Client: An arginine on one of the target's helices lies between the two chains of my antibody Fv. The target is small ribosomal subunit protein bS18 from Frankiaceae.

Target sequence: MTNRQRRPVKNPRKKPDILIERGITYVDYKDTALLRMFISDRGKIRSRRVTGLTPKQHREIARAIKNAREMALLPYSTRPR

Starting Fv: VH: QVQLQQSRAELARPGASVKMSCKASGYTFTRSVMQWVKQRPGQALEWIGYIRIRNGDVKNNQKFKDKATLTADKSSSTAYMQLSSLTSDDSAVYYCARYGSDSDYWGQGTTLTVSS VL: DIVLTQSPAILSVTPGDSVSLSCRASQSIDFRVHWYQQRSHESPRLLITYDDVRASGIPSRFSGNGSGTDFTLNINSVETEDFGMYFCQQSSSGQYTFGGGTKLEIK

Folding the sequences together gives this model.
């Protein structure tokens, strides 16, 4: 039996890539305004689903956020009480 | 410093076409996206579309799909918008805009007047 | 398409007042809301991007907050240069729609 399951609609959930949309060509961990675009109000790094980043870009952003937190430029993610 | 210099005001008759320009300077033109926005007098901003300069990919507001054609010339760092089949509803100020890392940059606007 | 509804349409205030401008989306736009100021006879200017990130050079009296469908631009202690039009824009769907605007005017 051929399963004619619903095909994923092409890019129905893909959001515009924030780095491309903003013309950002390099990620600096000291640029906390840039990094805050990728951090939720609970301090968690936003997923690629909502940021539109490629896997490479996401790793670059996550590394920059980690570096910024280690330098006390950004807070760490915390669990709300 | 980033600058977007738009072409001069245009007068046109209904049914004609007009091509406006937006000359960019002070940044790497080819690594950017150029937005186009319409604003009729006293009214809200209306997104027309954008062009990704690197490869010429265009995303249009569906309302403007058959009205506006977006192009760019990398060698002159200039983006263009052509409006076709003009009507009085096309009378407006048209802006080009480029979004930066944590700021934006807008041209001064080009006024189009379409009259019989 | 995502519709953005701004309210109030006109907000009359005295310099020094603190105000909040509303932008409501017809469906969730996550955090992808941007706020612009347009003074008379000027091009628009970005104030707040991605919900709460102030653009470069924007005074701290401007702030943004919200989530999902309900977003607010706050102006603490309005100054005379703040009068003009304010627009929200969403970038969630790859269609970059604007709201209808709020006019901030002197009482």
């Amino acid at each position: 039996m051929t399963n004619r399951q619903r095909r994923p609609v092409k890019n129905p959930r893909k959001k515009p890539d924030i780095l491309i949309e903003r013309g950002i060509t390099y990620v600096d961990y000291k640029d906390t305004a840039l990094l805050r675009m990728f951090i939720s109000d609970r301090g968690k790094i936003r997923s690629r689903r909502v940021t539109g980043l490629t896997p490479k870009q996401h790793r670059e952003i996550a590394r920059a956020i980690k570096n910024a937190r280690e330098m006390a430029l950004l807070p760490y993610s915390t669990r709300p009480r | 410093q980033v600058q977007l210099q738009q072409s001069r005001a245009e007068l046109a008759r209904p049914g004609a076409s007009v091509k406006m320009s937006c000359k960019a300077s002070g940044y790497t033109f080819t690594r950017s996206v150029m937005q186009w926005v319409k604003q009729r007098p006293g009214q809200a901003l209306e997104w027309i579309g954008y062009i990704r300069i690197r490869n010429g990919d265009v995303k249009n507001n569906q309302k403007f799909k058959d009205k506006a054609t977006l192009t760019a010339d990398k060698s002159s760092s200039t983006a263009y918008m052509q409006l076709s089949s003009l009507t009085s509803d096309d009378s407006a100020v048209y802006y080009c805009a480029r979004y930066g890392s944590d700021s934006d940059y807008w041209g001064q606007g080009t006024t189009l007047t379409v009259s019989s | 398409d995502i519709v953005l509804t701004q309210s109030p349409a006109i907000l009359s205030v005295t310099p020094g007042d603190s105000v909040s401008l509303s932008c409501r989306a017809s469906q969730s736009i996550d955090f992808r809301v941007h706020w612009y100021q347009q003074r008379s006879h000027e091009s628009p200017r970005l104030l707040i991007t991605y919900d709460d990130v102030r653009a470069s050079g924007i005074p701290s009296r401007f702030s943004g907050n919200g989530s999902g469908t309900d977003f607010t631009l706050n102006i603490n202690s309005v100054e005379t240069e703040d009068f003009g039009m304010y627009f929200c824009q969403q970038s969630s769907s790859g269609q970059y729609t604007f709201g209808g605007g709020t006019k901030l005017e002197i009482k």

Consultant: That is Arg22. Binder residues are marked HC or LC for heavy or light chain, numbered sequentially along each; unmarked residues are the target's. All structures and outcomes here are computed predictions, untested by experiment. Each variant builds on the template, the best design so far.

Client: How does phenylalanine in place of LC Tyr50 affect binding?

Consultant: Predicted binding is about unchanged, so the template stays. The ring still meets Ile18 and Met37 but loses its Arg22 packing and Glu21 hydrogen bond, while LC Thr49 bonds to Arg22. The hydroxyl seems dispensable.

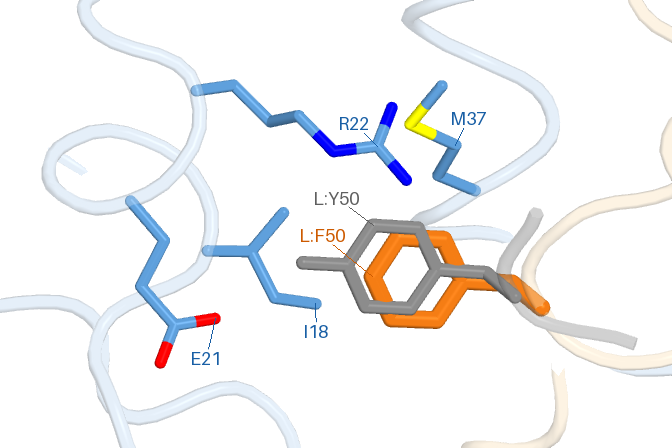
Phenylalanine (new, orange) in place of LC Tyr50 (old, gray), with target Ile18, Glu21, Arg22 and Met37 (blue). Dashes in these pictures mark polar contacts in a single prediction; a bond that most other predictions lack is treated as absent in the text.

Client: Does the variant with lysine in place of HC Arg31 and tyrosine in place of LC Arg32 lose affinity?

Consultant: Yes, predicted affinity falls, and no reliable pose emerges. In the template, HC Arg31 touches Thr25, while LC Arg32 pairs with Glu21 and hydrogen-bonds to the backbone of Pro16, Val50 and Thr51. Either loss could matter.

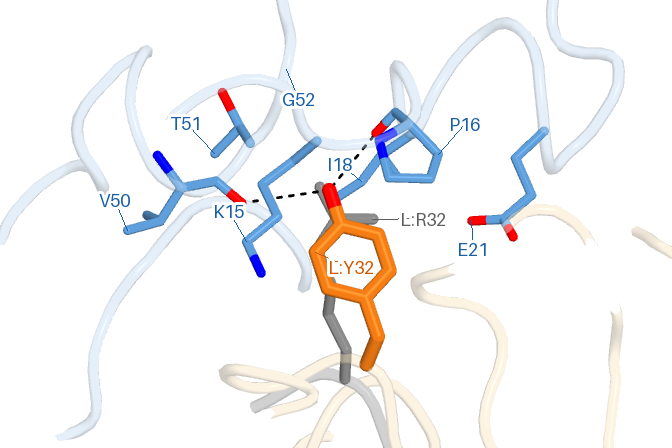
Tyrosine in place of LC Arg32, with Pro16, Glu21 and Val50.

Client: Is the interaction reinforced by leucine in place of HC Arg98 and glutamate in place of LC Arg32?

Consultant: No, it is predicted to be badly undermined, with the pose uncertain. HC Arg98 has no steady contact, so I suspect the glutamate, which cannot donate those backbone hydrogen bonds.

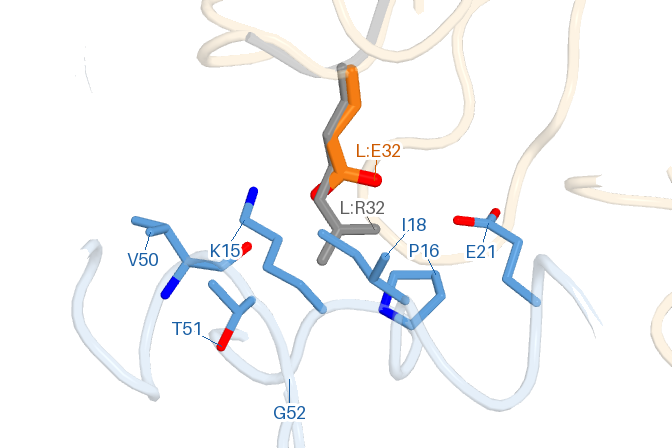
Glutamate in place of LC Arg32, overlaid on the template pose with Pro16 and Glu21.

Client: What's the verdict on tryptophan in place of LC Asp30 and lysine in place of LC Tyr50?

Consultant: Unfavourable, with much weaker predicted binding and no dependable pose. LC Asp30 only grazes Lys15 and Val50. Lysine may be the trouble, bringing charge where a ring covers hydrophobic Ile18 and Met37.

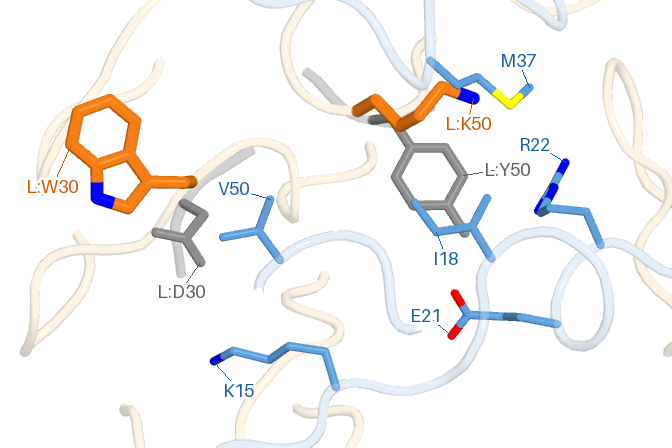
LC Trp30 and LC Lys50, overlaid on the template pose with Lys15, Ile18 and Met37.

Client: Would tryptophan in place of LC Phe31 and aspartate in place of LC Thr49 be a gain or a loss?

Consultant: A predicted gain, and both enter the template. The larger ring keeps Ile18, Arg46 and Val50, adds Thr51 and hydrogen-bonds to the Met37 backbone. The framework aspartate turns a glancing Arg22 contact into a salt bridge. Either could help, although LC Tyr50 loses its Glu21 bond and LC Val53 leaves Met37.

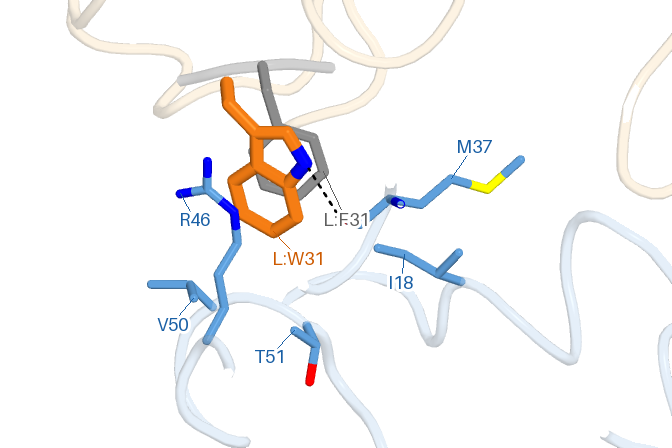
Tryptophan in place of LC Phe31, with Ile18, Met37, Arg46 and Thr51.

Client: Characterise the outcome of valine in place of LC Ser92.

Consultant: Severely impaired binding is predicted, without a settled pose. Serine hydrogen-bonds to Lys15; valine lacks the hydroxyl and may also crowd the spot.

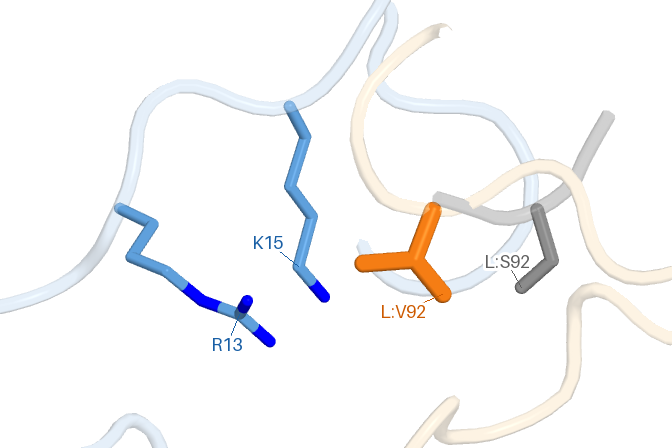
Valine in place of LC Ser92, with Arg13 and Lys15.

Client: Is affinity lost with phenylalanine in place of HC Tyr50 and glutamate in place of LC Arg32?

Consultant: Yes, computed affinity drops sharply, and the pose is unresolved. HC Tyr50 only brushes Glu21, so suspicion again falls on losing the arginine's backbone bonds.

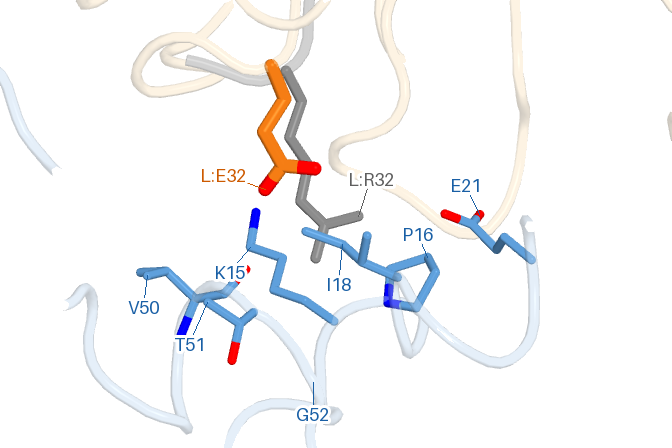
Glutamate in place of LC Arg32, overlaid on the template pose with Pro16, Val50 and Thr51.

Client: Do asparagine in place of HC Arg31 and tryptophan in place of LC Tyr50 reinforce the interaction?

Consultant: No, they are expected to undermine it. Asparagine skims Gly23 and Thr25 as arginine does, and tryptophan keeps Ile18, Arg22 and Met37. However, the pose shifts and LC Val53 leaves Arg36, perhaps to accommodate the bigger ring.

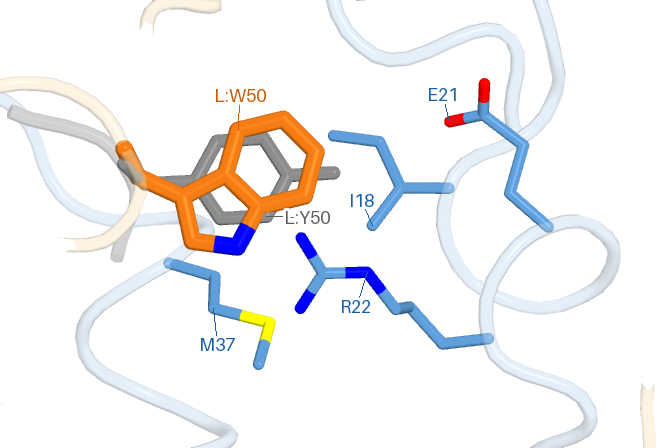
Tryptophan in place of LC Tyr50, with Ile18, Arg22 and Met37.

Client: Your verdict on proline in place of HC Ser101 and glutamate in place of LC Asp30?

Consultant: Unfavourable: modelled binding is far weaker. Proline trades serine's Asp31 hydrogen bond for contact with Ile24, and glutamate keeps Val50 but loses aspartate's salt bridge to Lys15. Either lost link could be responsible.

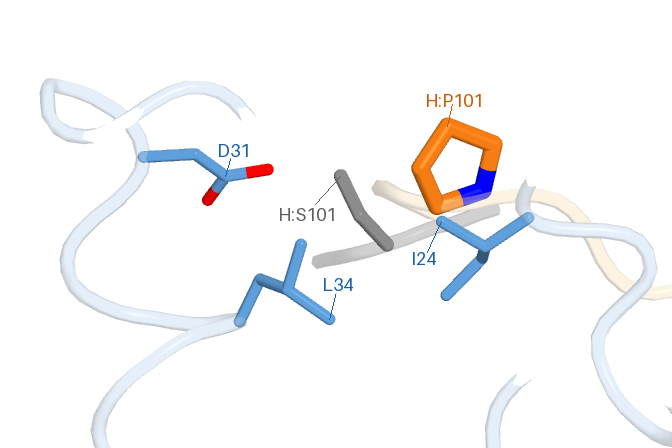
Proline in place of HC Ser101, with Ile24, Asp31 and Leu34.

Client: Is valine in place of LC Asp49, with phenylalanine in place of LC Tyr50, a gain or a loss?

Consultant: Neither, by prediction, so the template stays. Valine gives up the Arg22 salt bridge and rests against Met37, while the ring keeps its partners. HC Gly100 gains a backbone bond to Arg22, possibly compensating, and LC Ser91 replaces LC Tyr96 in bonding to Glu21.

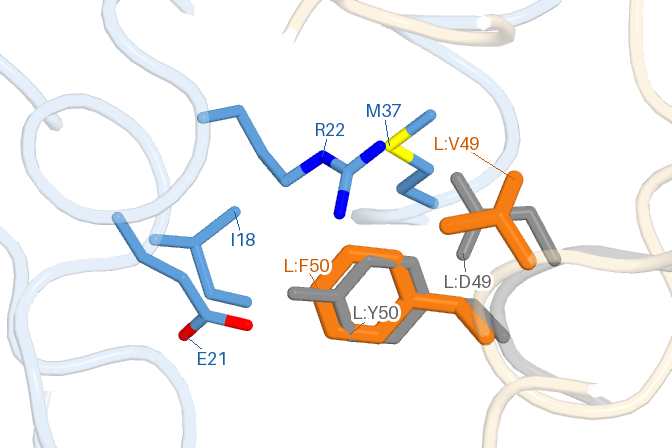
LC Val49 and LC Phe50, with Ile18, Arg22 and Met37.

Client: How does binding fare with isoleucine in place of LC Tyr50?

Consultant: It is predicted to be greatly impaired. Isoleucine reaches Ile18 and Met37 but not Arg22, and LC Trp31 loses Ile18. A new salt bridge from LC Asp51 to Arg46 apparently cannot make up for the flat ring.

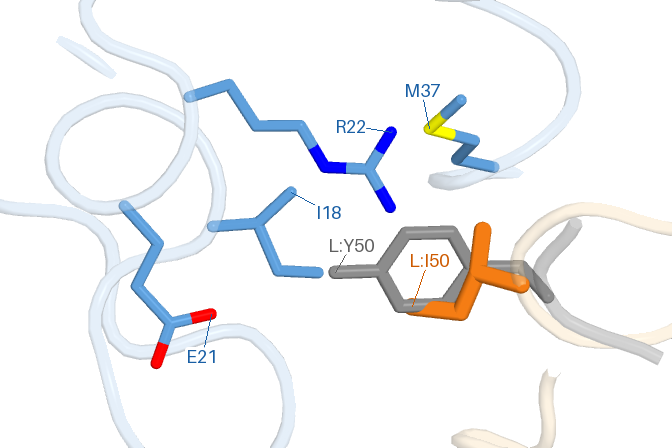
Isoleucine in place of LC Tyr50, with Ile18, Arg22 and Met37.

Client: Does the variant with tyrosine in place of LC Trp31 and leucine in place of LC Ser91 lose affinity?

Consultant: Yes, a large loss is predicted, with no trustworthy pose. Tyrosine may miss tryptophan's broad packing and Met37 bond, or leucine may not fit where serine just brushes Pro16.

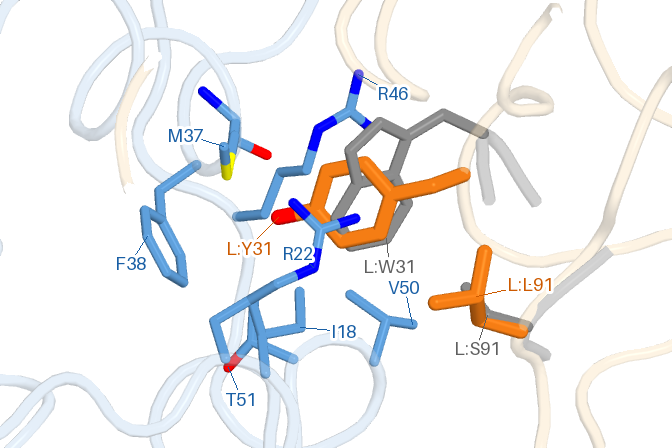
LC Tyr31 and LC Leu91, overlaid on the template pose with Ile18, Met37 and Arg46.

Client: Is binding reinforced by asparagine in place of LC Asp52 and aspartate in place of LC Gly94?

Consultant: Yes, reinforcement is predicted, and both join the template. The contacts don't explain it: before and after, LC position 52 has no steady partner and LC position 94 hardly reaches Pro16.

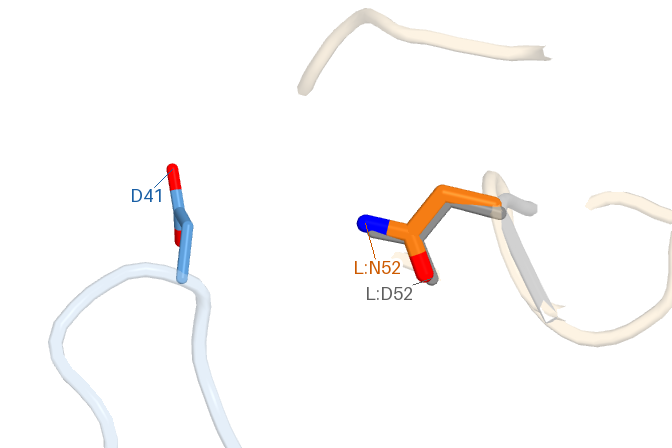
Asparagine in place of LC Asp52, with Asp41.

Client: What's the verdict on isoleucine in place of HC Tyr99?

Consultant: Favourable: predicted binding improves, and this becomes the template. Isoleucine still lies against Arg22, which gains a bond to the HC Gly100 backbone and parts from LC Tyr50. HC Val33 now meets Gly23. The smaller side chain may let the heavy chain settle closer.

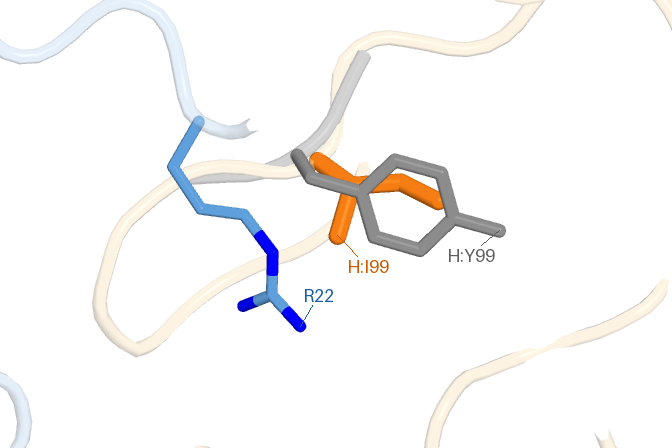
Isoleucine in place of HC Tyr99, with Arg22.

Client: Would lysine in place of HC Asn55 and threonine in place of HC Ser103 be a gain or a loss?

Consultant: Neither is predicted, and the template stands. These positions make no steady target contact before or after.

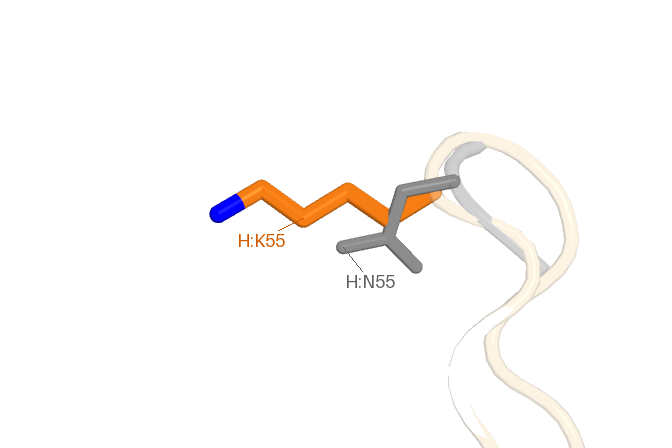
Lysine in place of HC Asn55, with no target residue close enough to draw.

Client: Characterise glutamine in place of HC Val33 with tryptophan in place of LC Tyr50.

Consultant: Modelled binding is heavily impaired. Glutamine exchanges Gly23 for Glu21 and a bond to the Ile20 backbone, tryptophan adds Arg22, and HC Tyr50 and HC Lys59 engage Glu21. These added contacts leave the loss unexplained.

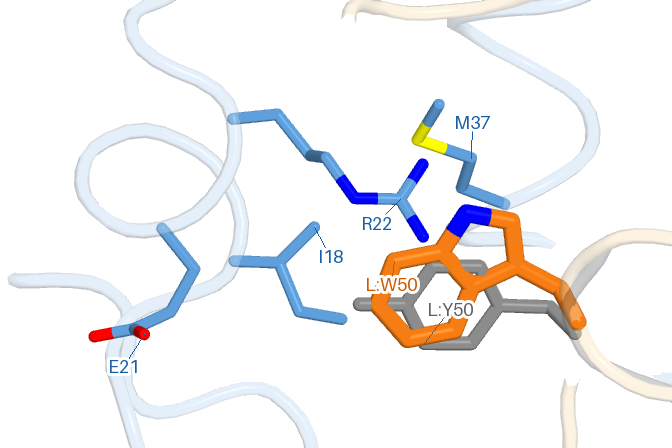
Tryptophan in place of LC Tyr50, with Ile18, Glu21, Arg22 and Met37.

Client: Does valine in place of LC Tyr50 cost affinity?

Consultant: Yes, predicted affinity falls steeply. Valine keeps Met37 but loses Ile18, and LC Trp31 loses Thr51 and its Met37 bond, although LC Asp51 pairs with Arg46. As with isoleucine, removing the ring seems to unsettle LC Trp31.

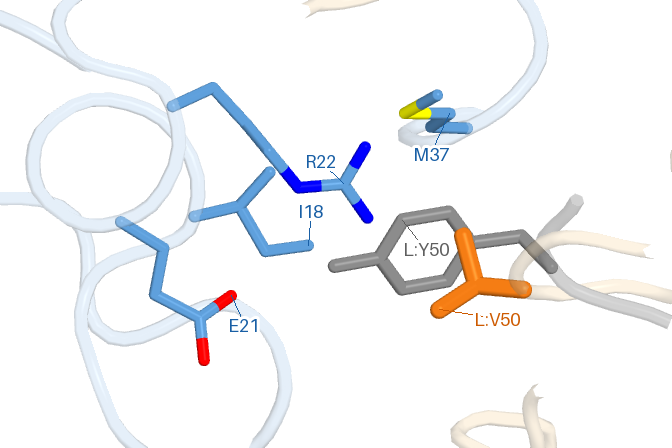
Valine in place of LC Tyr50, with Ile18 and Met37.

Client: Do valine in place of LC Arg32 and tryptophan in place of LC Tyr50 reinforce the interaction?

Consultant: No, they are expected to undermine it severely, and no clear pose emerges. Valine cannot supply arginine's backbone bonds, and tryptophan may fit poorly against Ile18 and Met37.

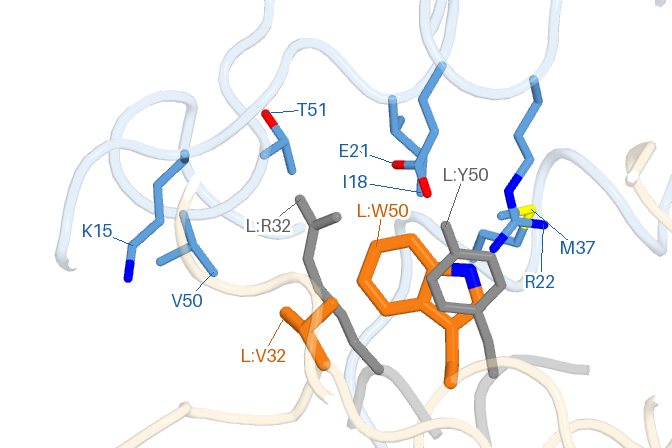
LC Val32 and LC Trp50, with Ile18, Met37, Val50 and Thr51.

Client: Which design is best overall?

Consultant: The one carrying LC Trp31, LC Asp49, LC Asn52, LC Asp94 and HC Ile99. It is predicted to bind far better than the start, with a confidently modelled interface.

Its sequence: VH: QVQLQQSRAELARPGASVKMSCKASGYTFTRSVMQWVKQRPGQALEWIGYIRIRNGDVKNNQKFKDKATLTADKSSSTAYMQLSSLTSDDSAVYYCARIGSDSDYWGQGTTLTVSS VL: DIVLTQSPAILSVTPGDSVSLSCRASQSIDWRVHWYQQRSHESPRLLIDYDNVRASGIPSRFSGNGSGTDFTLNINSVETEDFGMYFCQQSSSDQYTFGGGTKLEIK

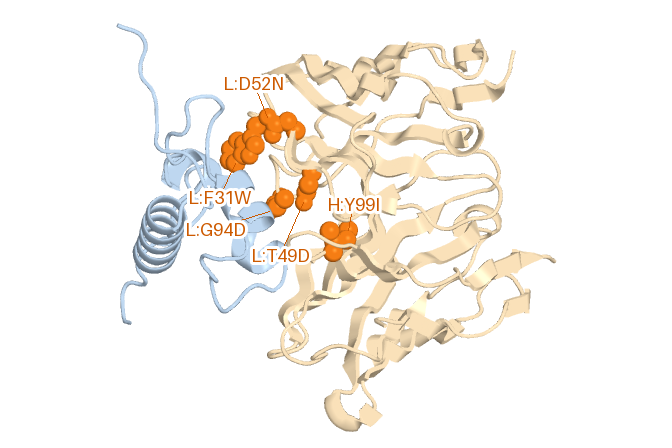
The final complex, with the target pale blue, the binder pale orange and changed side chains as orange spheres.

Client: What does this target want from a binder?

Consultant: The predictions favour aromatic rings around Ile18 and Met37: tryptophan at LC position 31, and tyrosine or phenylalanine at LC position 50. Around these, they favour LC Arg32 reaching the target backbone, LC Ser92 and LC Asp30 holding Lys15, and HC Ser101 bonding to Asp31. Arg22 suits HC Ile99 beside the HC Gly100 backbone, while its salt bridge to LC Asp49 appears replaceable. Only LC positions 50 and 92 and HC position 99 are edited alone, so the other preferences are less certain.

They argue against isoleucine or valine at LC position 50 and valine at LC position 92. Every variant that replaces LC Arg32, or puts tryptophan or lysine at LC position 50, also has weaker predicted binding, though always alongside a second edit.